# Swapping side chains on a nanobody against a plant A/B barrel protein

A phenylalanine sat in a loop of the target, just past a helix, where several side chains of the nanobody's CDR3 gathered around it. That target was a stress-response A/B barrel domain-containing protein from the plant family Nyssaceae, possibly just one domain of it. All structures here were computed, and every change in binding was predicted rather than measured.

Target sequence: MGKFRSITLIKLKEGDREEECVRMLEEQAKAKGLVIKSIEIEIGEDKITPEPLRHGFTHILMITFHTKEDFVAYRCDPKNAKFPSALSKSIEDLLIFNYEAVEL

Starting nanobody: EVQLVESGGGLVQPGGSLRLSCAASGYTVSDLVMGWYRQAPGKGREFVAAIRLSGSTNYADSVKGRFTISRDNSKNTVYLQMNSLRAEDTAVYYCAAFKFTLIWLTYWGQGTQVTVSS

Numbering runs sequentially along each chain and follows no antibody scheme. The phenylalanine was the target's F83, and the binder's F100, T101 and L102 all lay against it. Further along CDR3, I103 and W104 met the target helix carrying F71, Y74 and R75. CDR2 sat beside target residues I91 to L94, and CDR1 faced the target's S88 and K89.

Each mutant carried one swap in the binder and was compared with the parent sequence, meaning the best design up to that point.

## R52S

After R52S, the binder was predicted to hold the target about as tightly as the parent sequence did. R52, in CDR2, had formed a salt bridge with the target's D93, which the short serine only grazed.

Meanwhile, the binder's S54 picked up a hydrogen bond to D93, and the backbone of its T101 gained one to the target's Y74, while its L53 slipped off the target's I91. The new bonds may have offset the losses, or the salt bridge may have been worth little, as is common where water competes for the charges. The parent kept R52.

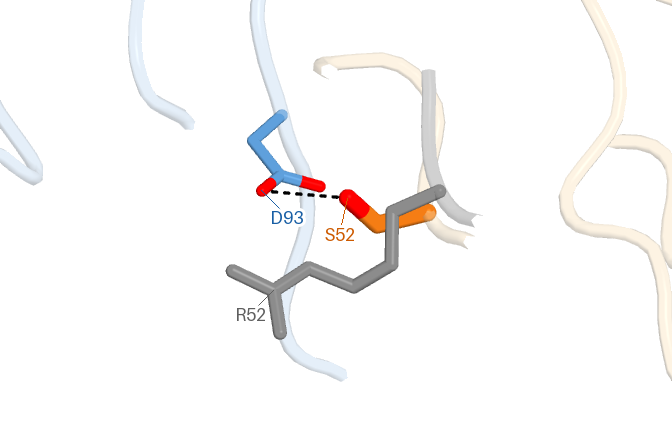
R52S beside the target's D93, with the old side chain in gray, the new one in orange and target residues in blue. Each close-up shows one of several predicted models, with close polar atoms joined by dashes; the description keeps to bonds found in a majority of the models.

## K99S

K99S brought a large loss in predicted affinity. In the parent, this CDR3 lysine had donated a hydrogen bond to the backbone of the target's A81. With serine there, the model could not place the binder with confidence, so there were no reliable new contacts to read.

Serine can donate a hydrogen bond too, but it is far shorter and uncharged, and it probably could not do the same job from that distance.

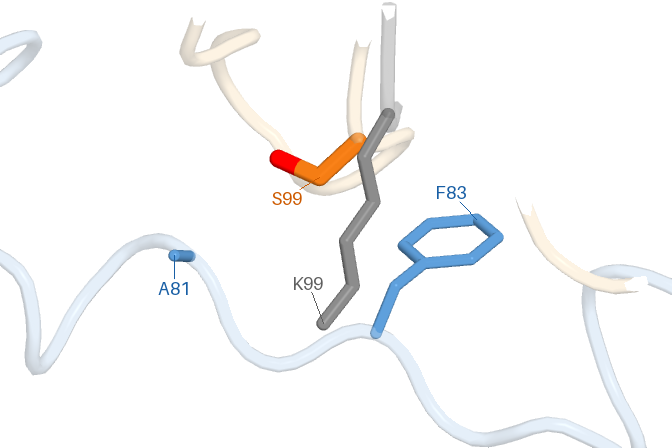
K99S with the target's A81 and F83.

## K99D

K99D made for a much weaker binder in the prediction. Again, no trustworthy binding arrangement emerged.

The lysine's partner on the target's A81 was a backbone carbonyl, whose oxygen carries a partial negative charge. Aspartate normally has no hydrogen to offer it and brings a negative charge of its own, so it was plausibly a poor match in both chemistry and length.

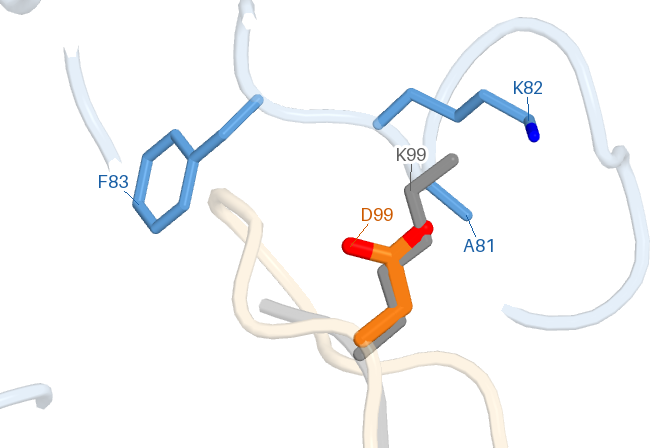
K99D with the target's A81, K82 and F83.

## F100L

With F100L, the modelled grip on the target was far looser than the parent's. F100, in CDR3, had nestled among the target's T8, L61, F83, I91 and L94, a mostly hydrophobic pocket built from strands and loops. The leucine mutant's position on the target was too uncertain to interpret.

Leucine is also hydrophobic, but it is smaller and lacks a flat ring. The likely reading is that the pocket needed filling, and that an oily side chain alone was not enough.

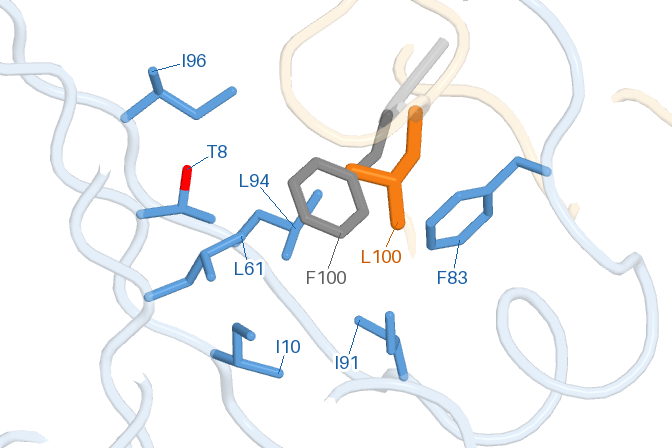
F100L among the target's T8, I10, L61, F83, I91, L94 and I96.

## Y107W

Y107W lowered the computed affinity. Y107, at the end of CDR3, had only brushed the target's A81, and tryptophan made no lasting contact with the target.

Elsewhere, the binder's T101 gained a backbone hydrogen bond to the target's Y74 and came against its N80, while the binder's Y27 lost its hydrogen bond to the target's S88. The larger ring may have shifted the loops indirectly, but these mixed changes did not clearly explain the loss.

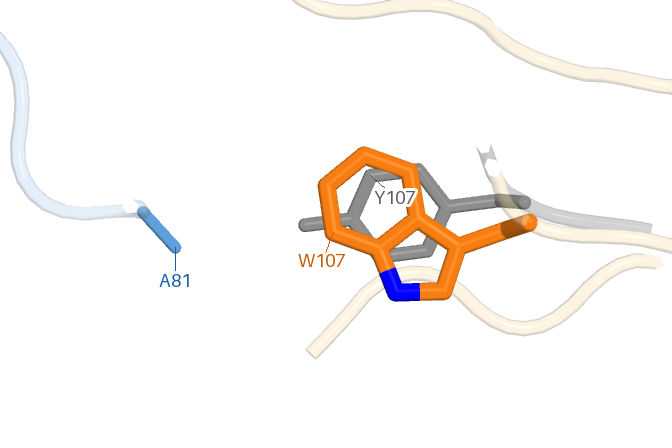
Y107W near the target's A81.

## D31Y

D31Y gave a binder that was predicted to be stronger. D31, in CDR1, had rested against the target's S88 and K89 and formed a salt bridge with the lysine. Tyrosine gave up the salt bridge but stayed against both residues.

Much of a lysine side chain is hydrocarbon, and a broad ring can lie along it. That packing may have been worth more than the charge pair, especially since tyrosine is easier to strip of water than aspartate. Y31 became part of the parent sequence.

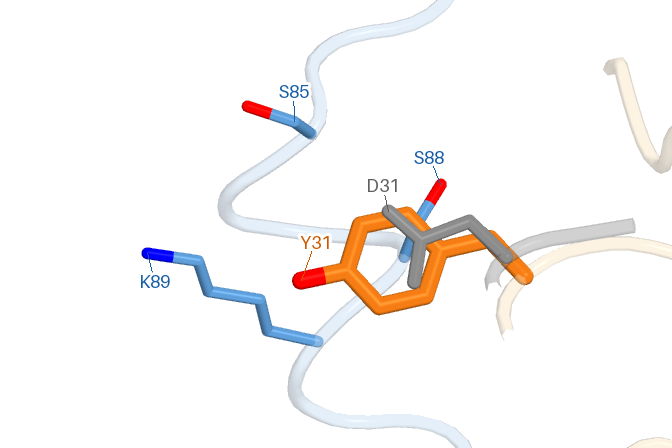
D31Y with the target's S85, S88 and K89.

## I103W

After I103W, the binder was expected to hold on more loosely than the parent did. I103, in CDR3, had fitted against the target's F71, Y74 and R75. Tryptophan kept Y74 and R75 but left F71, reaching the target's K32 and N80 instead. The binder's F100 also lost touch with the target's L61.

The big ring seemed to have traded a hydrophobic partner for polar ones while unsettling the pocket nearby. Touching more of the target did not make for a better fit, and I103 stayed.

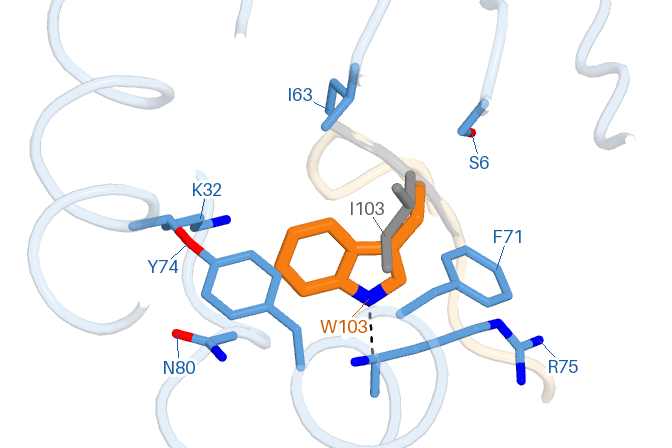
I103W with the target's S6, K32, I63, F71, Y74, R75 and N80.

## K99E

For K99E, predicted affinity fell steeply. The lysine's hydrogen bond to the backbone of the target's A81 disappeared, and glutamate found no stable partner on the target.

Glutamate reaches further than aspartate, yet it fared badly too. Restoring some length apparently did not help when the tip was negatively charged and could not donate to the carbonyl.

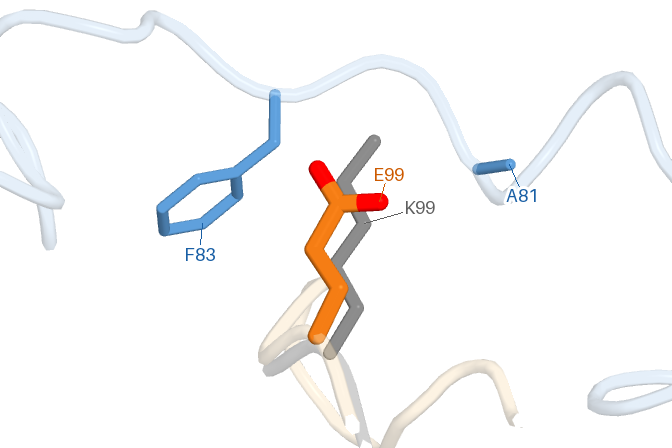
K99E with the target's A81 and F83.

## W104Y

W104Y left the binder stronger, according to the model. W104, in CDR3, had spread across the target's F71, R75, I96 and N98, with a hydrogen bond from its own backbone to R75. Tyrosine preserved that bond and the packing against R75 and I96, but let go of F71 and N98. The binder's T101 also came away from the target's F83.

The contacts did not explain the gain, since they showed only losses. One possibility is that the smaller ring sat more comfortably between R75 and I96. Y104 joined Y31 in the parent sequence.

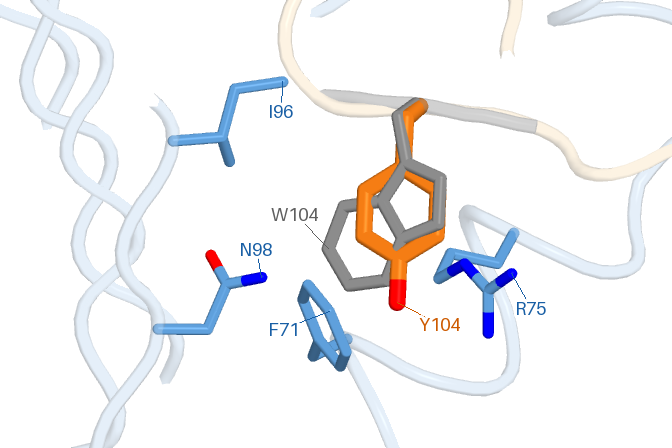
W104Y with the target's F71, R75, I96 and N98.

## L105I

With L105I, the predicted hold on the target was about the same as the parent's. By this point L105, in CDR3, lay against the target's R75 as well as its A81. Isoleucine kept only A81.

The two side chains are equal in size and differ in where they branch. Leucine's contact with R75 had presumably been light enough to lose at little cost, and the swap was not carried forward.

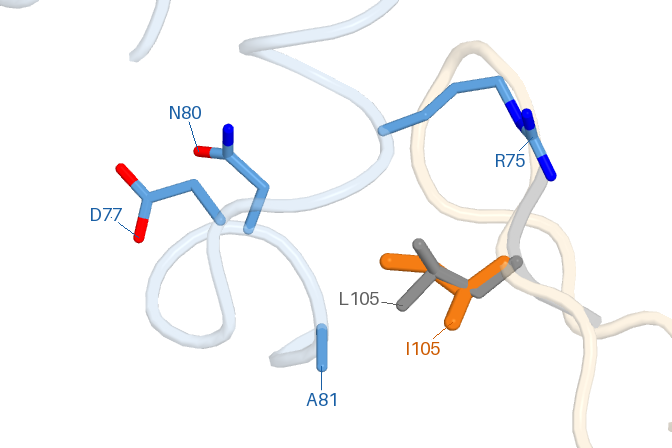
L105I with the target's R75, D77, N80 and A81.

## L105F

L105F produced a gain in modelled affinity. Phenylalanine held on to leucine's partners, the target's R75 and A81, and extended to its Y74 and N80. The binder's T101 also regained its contact with the target's F83.

The ring probably covered a patch that neither leucine nor isoleucine could span. Aromatic faces also pair well with arginine's flat, charged head, which may have helped. F105 entered the parent sequence alongside Y31 and Y104.

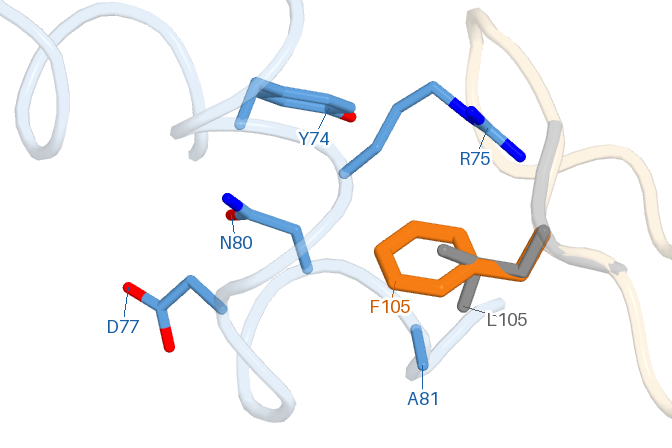
L105F with the target's Y74, R75, D77, N80 and A81.

## K99L

K99L yielded a weaker predicted binder. Leucine could not make the lysine's hydrogen bond to the backbone of the target's A81, and it just skimmed that residue.

The loss was milder than with serine, aspartate or glutamate, perhaps because leucine mimicked part of lysine's hydrocarbon stem. Still, every replacement lacked a long side chain with a positive, hydrogen-donating tip, and every one fell short.

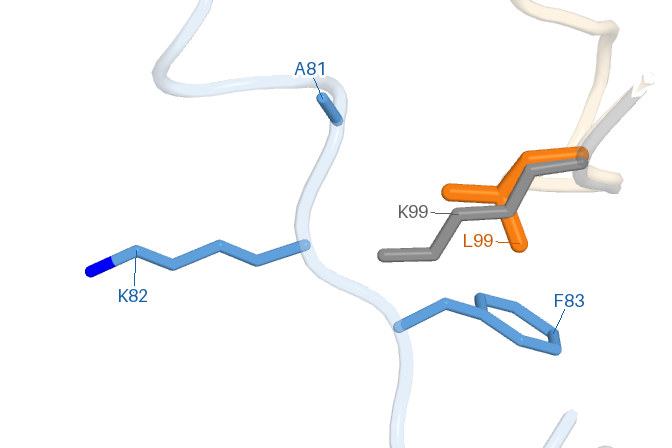
K99L with the target's A81, K82 and F83.

## Y104Q

After Y104Q, the binder's computed grip was looser than the parent's. Glutamine retained the backbone hydrogen bond to the target's R75 and still touched its I96, but it no longer packed against R75 as tyrosine had.

Other hydrogen bonds went too: the one joining the backbones of the binder's S54 and the target's E92, and the one from the binder's T101 backbone to the target's Y74, which the parent had by then acquired. Taken with the tryptophan result, this suggested that position 104 suited a ring of moderate size.

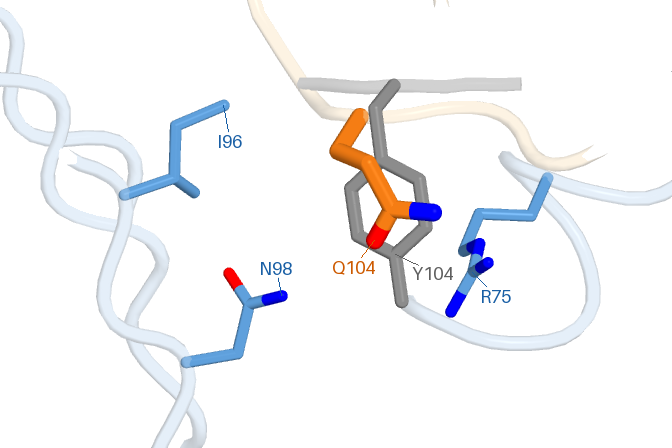
Y104Q with the target's R75, I96 and N98.

## F105G

F105G came out with a loss in predicted affinity. Phenylalanine had covered the target's Y74, R75, N80 and A81, whereas glycine made no persistent contact. The binder's T101 left the target's F83, and its Y104 lost the backbone hydrogen bond to R75.

Glycine both removes the side chain and frees the backbone, so the ring may have been steadying its neighbours as well as covering the target. That fitted the predicted order here, with phenylalanine ahead of leucine, isoleucine and glycine.

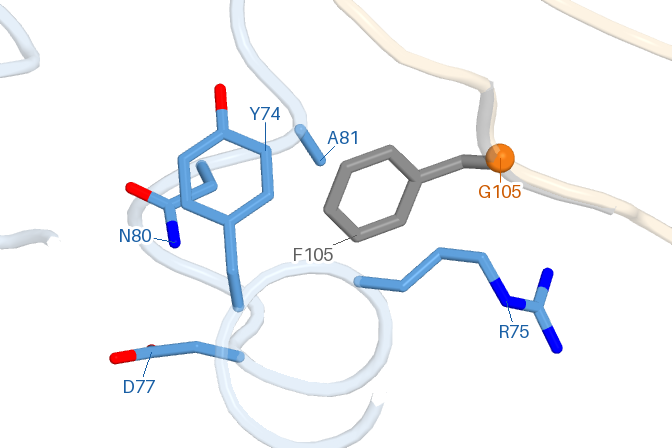
F105G with the target's Y74, R75, D77, N80 and A81.

## L53M

L53M left the binder about equally good in the prediction. In the parent, this CDR2 leucine leaned on the target's I91, D93 and L94. Methionine kept the hydrophobic I91 and L94 and dropped D93, while the binder's Y27 added packing against the target's S88.

A flexible hydrophobic side chain of similar volume seemed able to stand in for leucine. With no clear benefit, the parent kept L53.

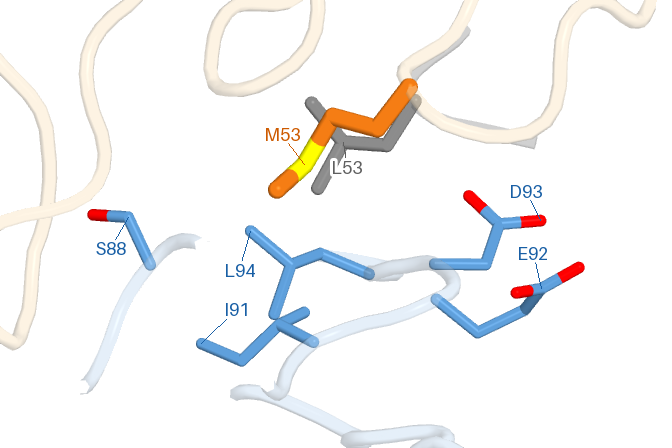
L53M with the target's S88, I91, E92, D93 and L94.

## L53F

With L53F, the binder was predicted to hold on less tightly than the parent. Phenylalanine also kept the target's I91 and L94, and it touched E92 in place of D93. However, the backbone hydrogen bond between the binder's S54 and the target's E92 was lost.

Such bonds need the main chains close together and well aligned. The rigid, bulkier ring may have pushed CDR2 off the target's strand where leucine and methionine had fitted.

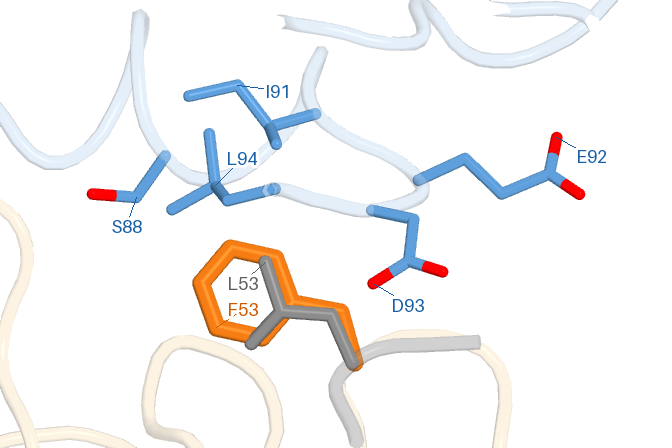
L53F with the target's S88, I91, E92, D93 and L94.

## Y31M

Y31M reduced the expected affinity. In the parent, Y31 now lay across the target's S85, S88 and K89. Methionine kept S88 and K89 but missed S85, and the binder's L102 lost contact with the target's A29.

Since both aspartate and methionine trailed tyrosine, the advantage probably came from the ring's breadth along this helix, or from its hydroxyl, and not merely from being uncharged. Y31 stayed.

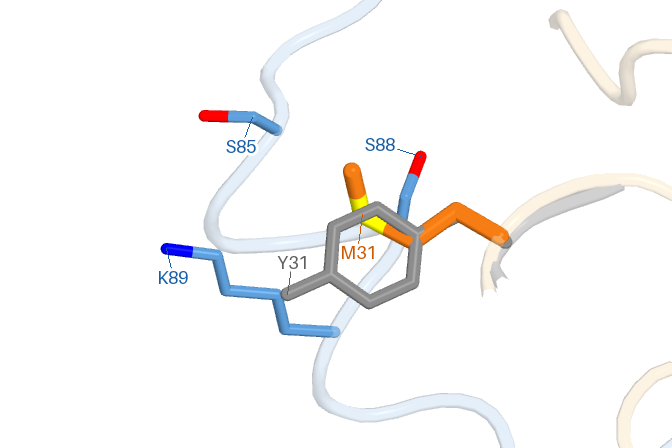
Y31M with the target's S85, S88 and K89.

## The resulting design

The best design was D31Y+W104Y+L105F, which was predicted to bind far better than the starting nanobody and had a confidently modelled interface. Each of its swaps had improved the prediction when added singly to the parent of the time.

Final nanobody: EVQLVESGGGLVQPGGSLRLSCAASGYTVSYLVMGWYRQAPGKGREFVAAIRLSGSTNYADSVKGRFTISRDNSKNTVYLQMNSLRAEDTAVYYCAAFKFTLIYFTYWGQGTQVTVSS

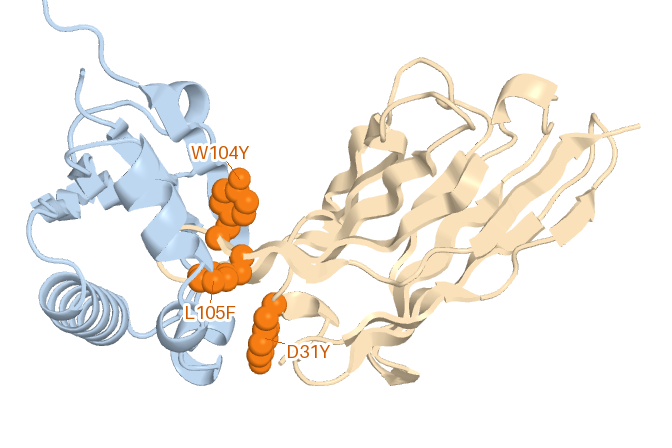
The whole final complex, with the target in pale blue, the binder in pale orange and the side chains that differ from the start as orange spheres.

## What the target asked of a binder

The predictions favored an interface carried by CDR3 and were most sensitive at binder positions 99 and 100. They preferred lysine at 99, donating to the backbone of the target's A81, and phenylalanine at 100, filling the pocket around the target's F83. The binder's T101 and L102 also lay against F83 but were never varied.

Around the target's Y74 and R75, the predictions favored a compact isoleucine at binder position 103, tyrosine at 104 and phenylalanine at 105. In CDR1, they favored tyrosine at 31, lying along the target's S85, S88 and K89. In CDR2, leucine or methionine suited 53, next to the backbone bond between the binder's S54 and the target's E92. Salt bridges seemed to matter less, since those from binder positions 31 and 52 could each be given up without a predicted penalty.

The swaps to avoid, by these predictions, were serine, leucine or an acid at 99, leucine at 100, methionine at 31, glutamine at 104 and glycine at 105. Extra bulk was disfavored at 53, 103 and 107, and even at 104 tyrosine beat tryptophan. Rings appeared to pay off where their size matched the surface on offer.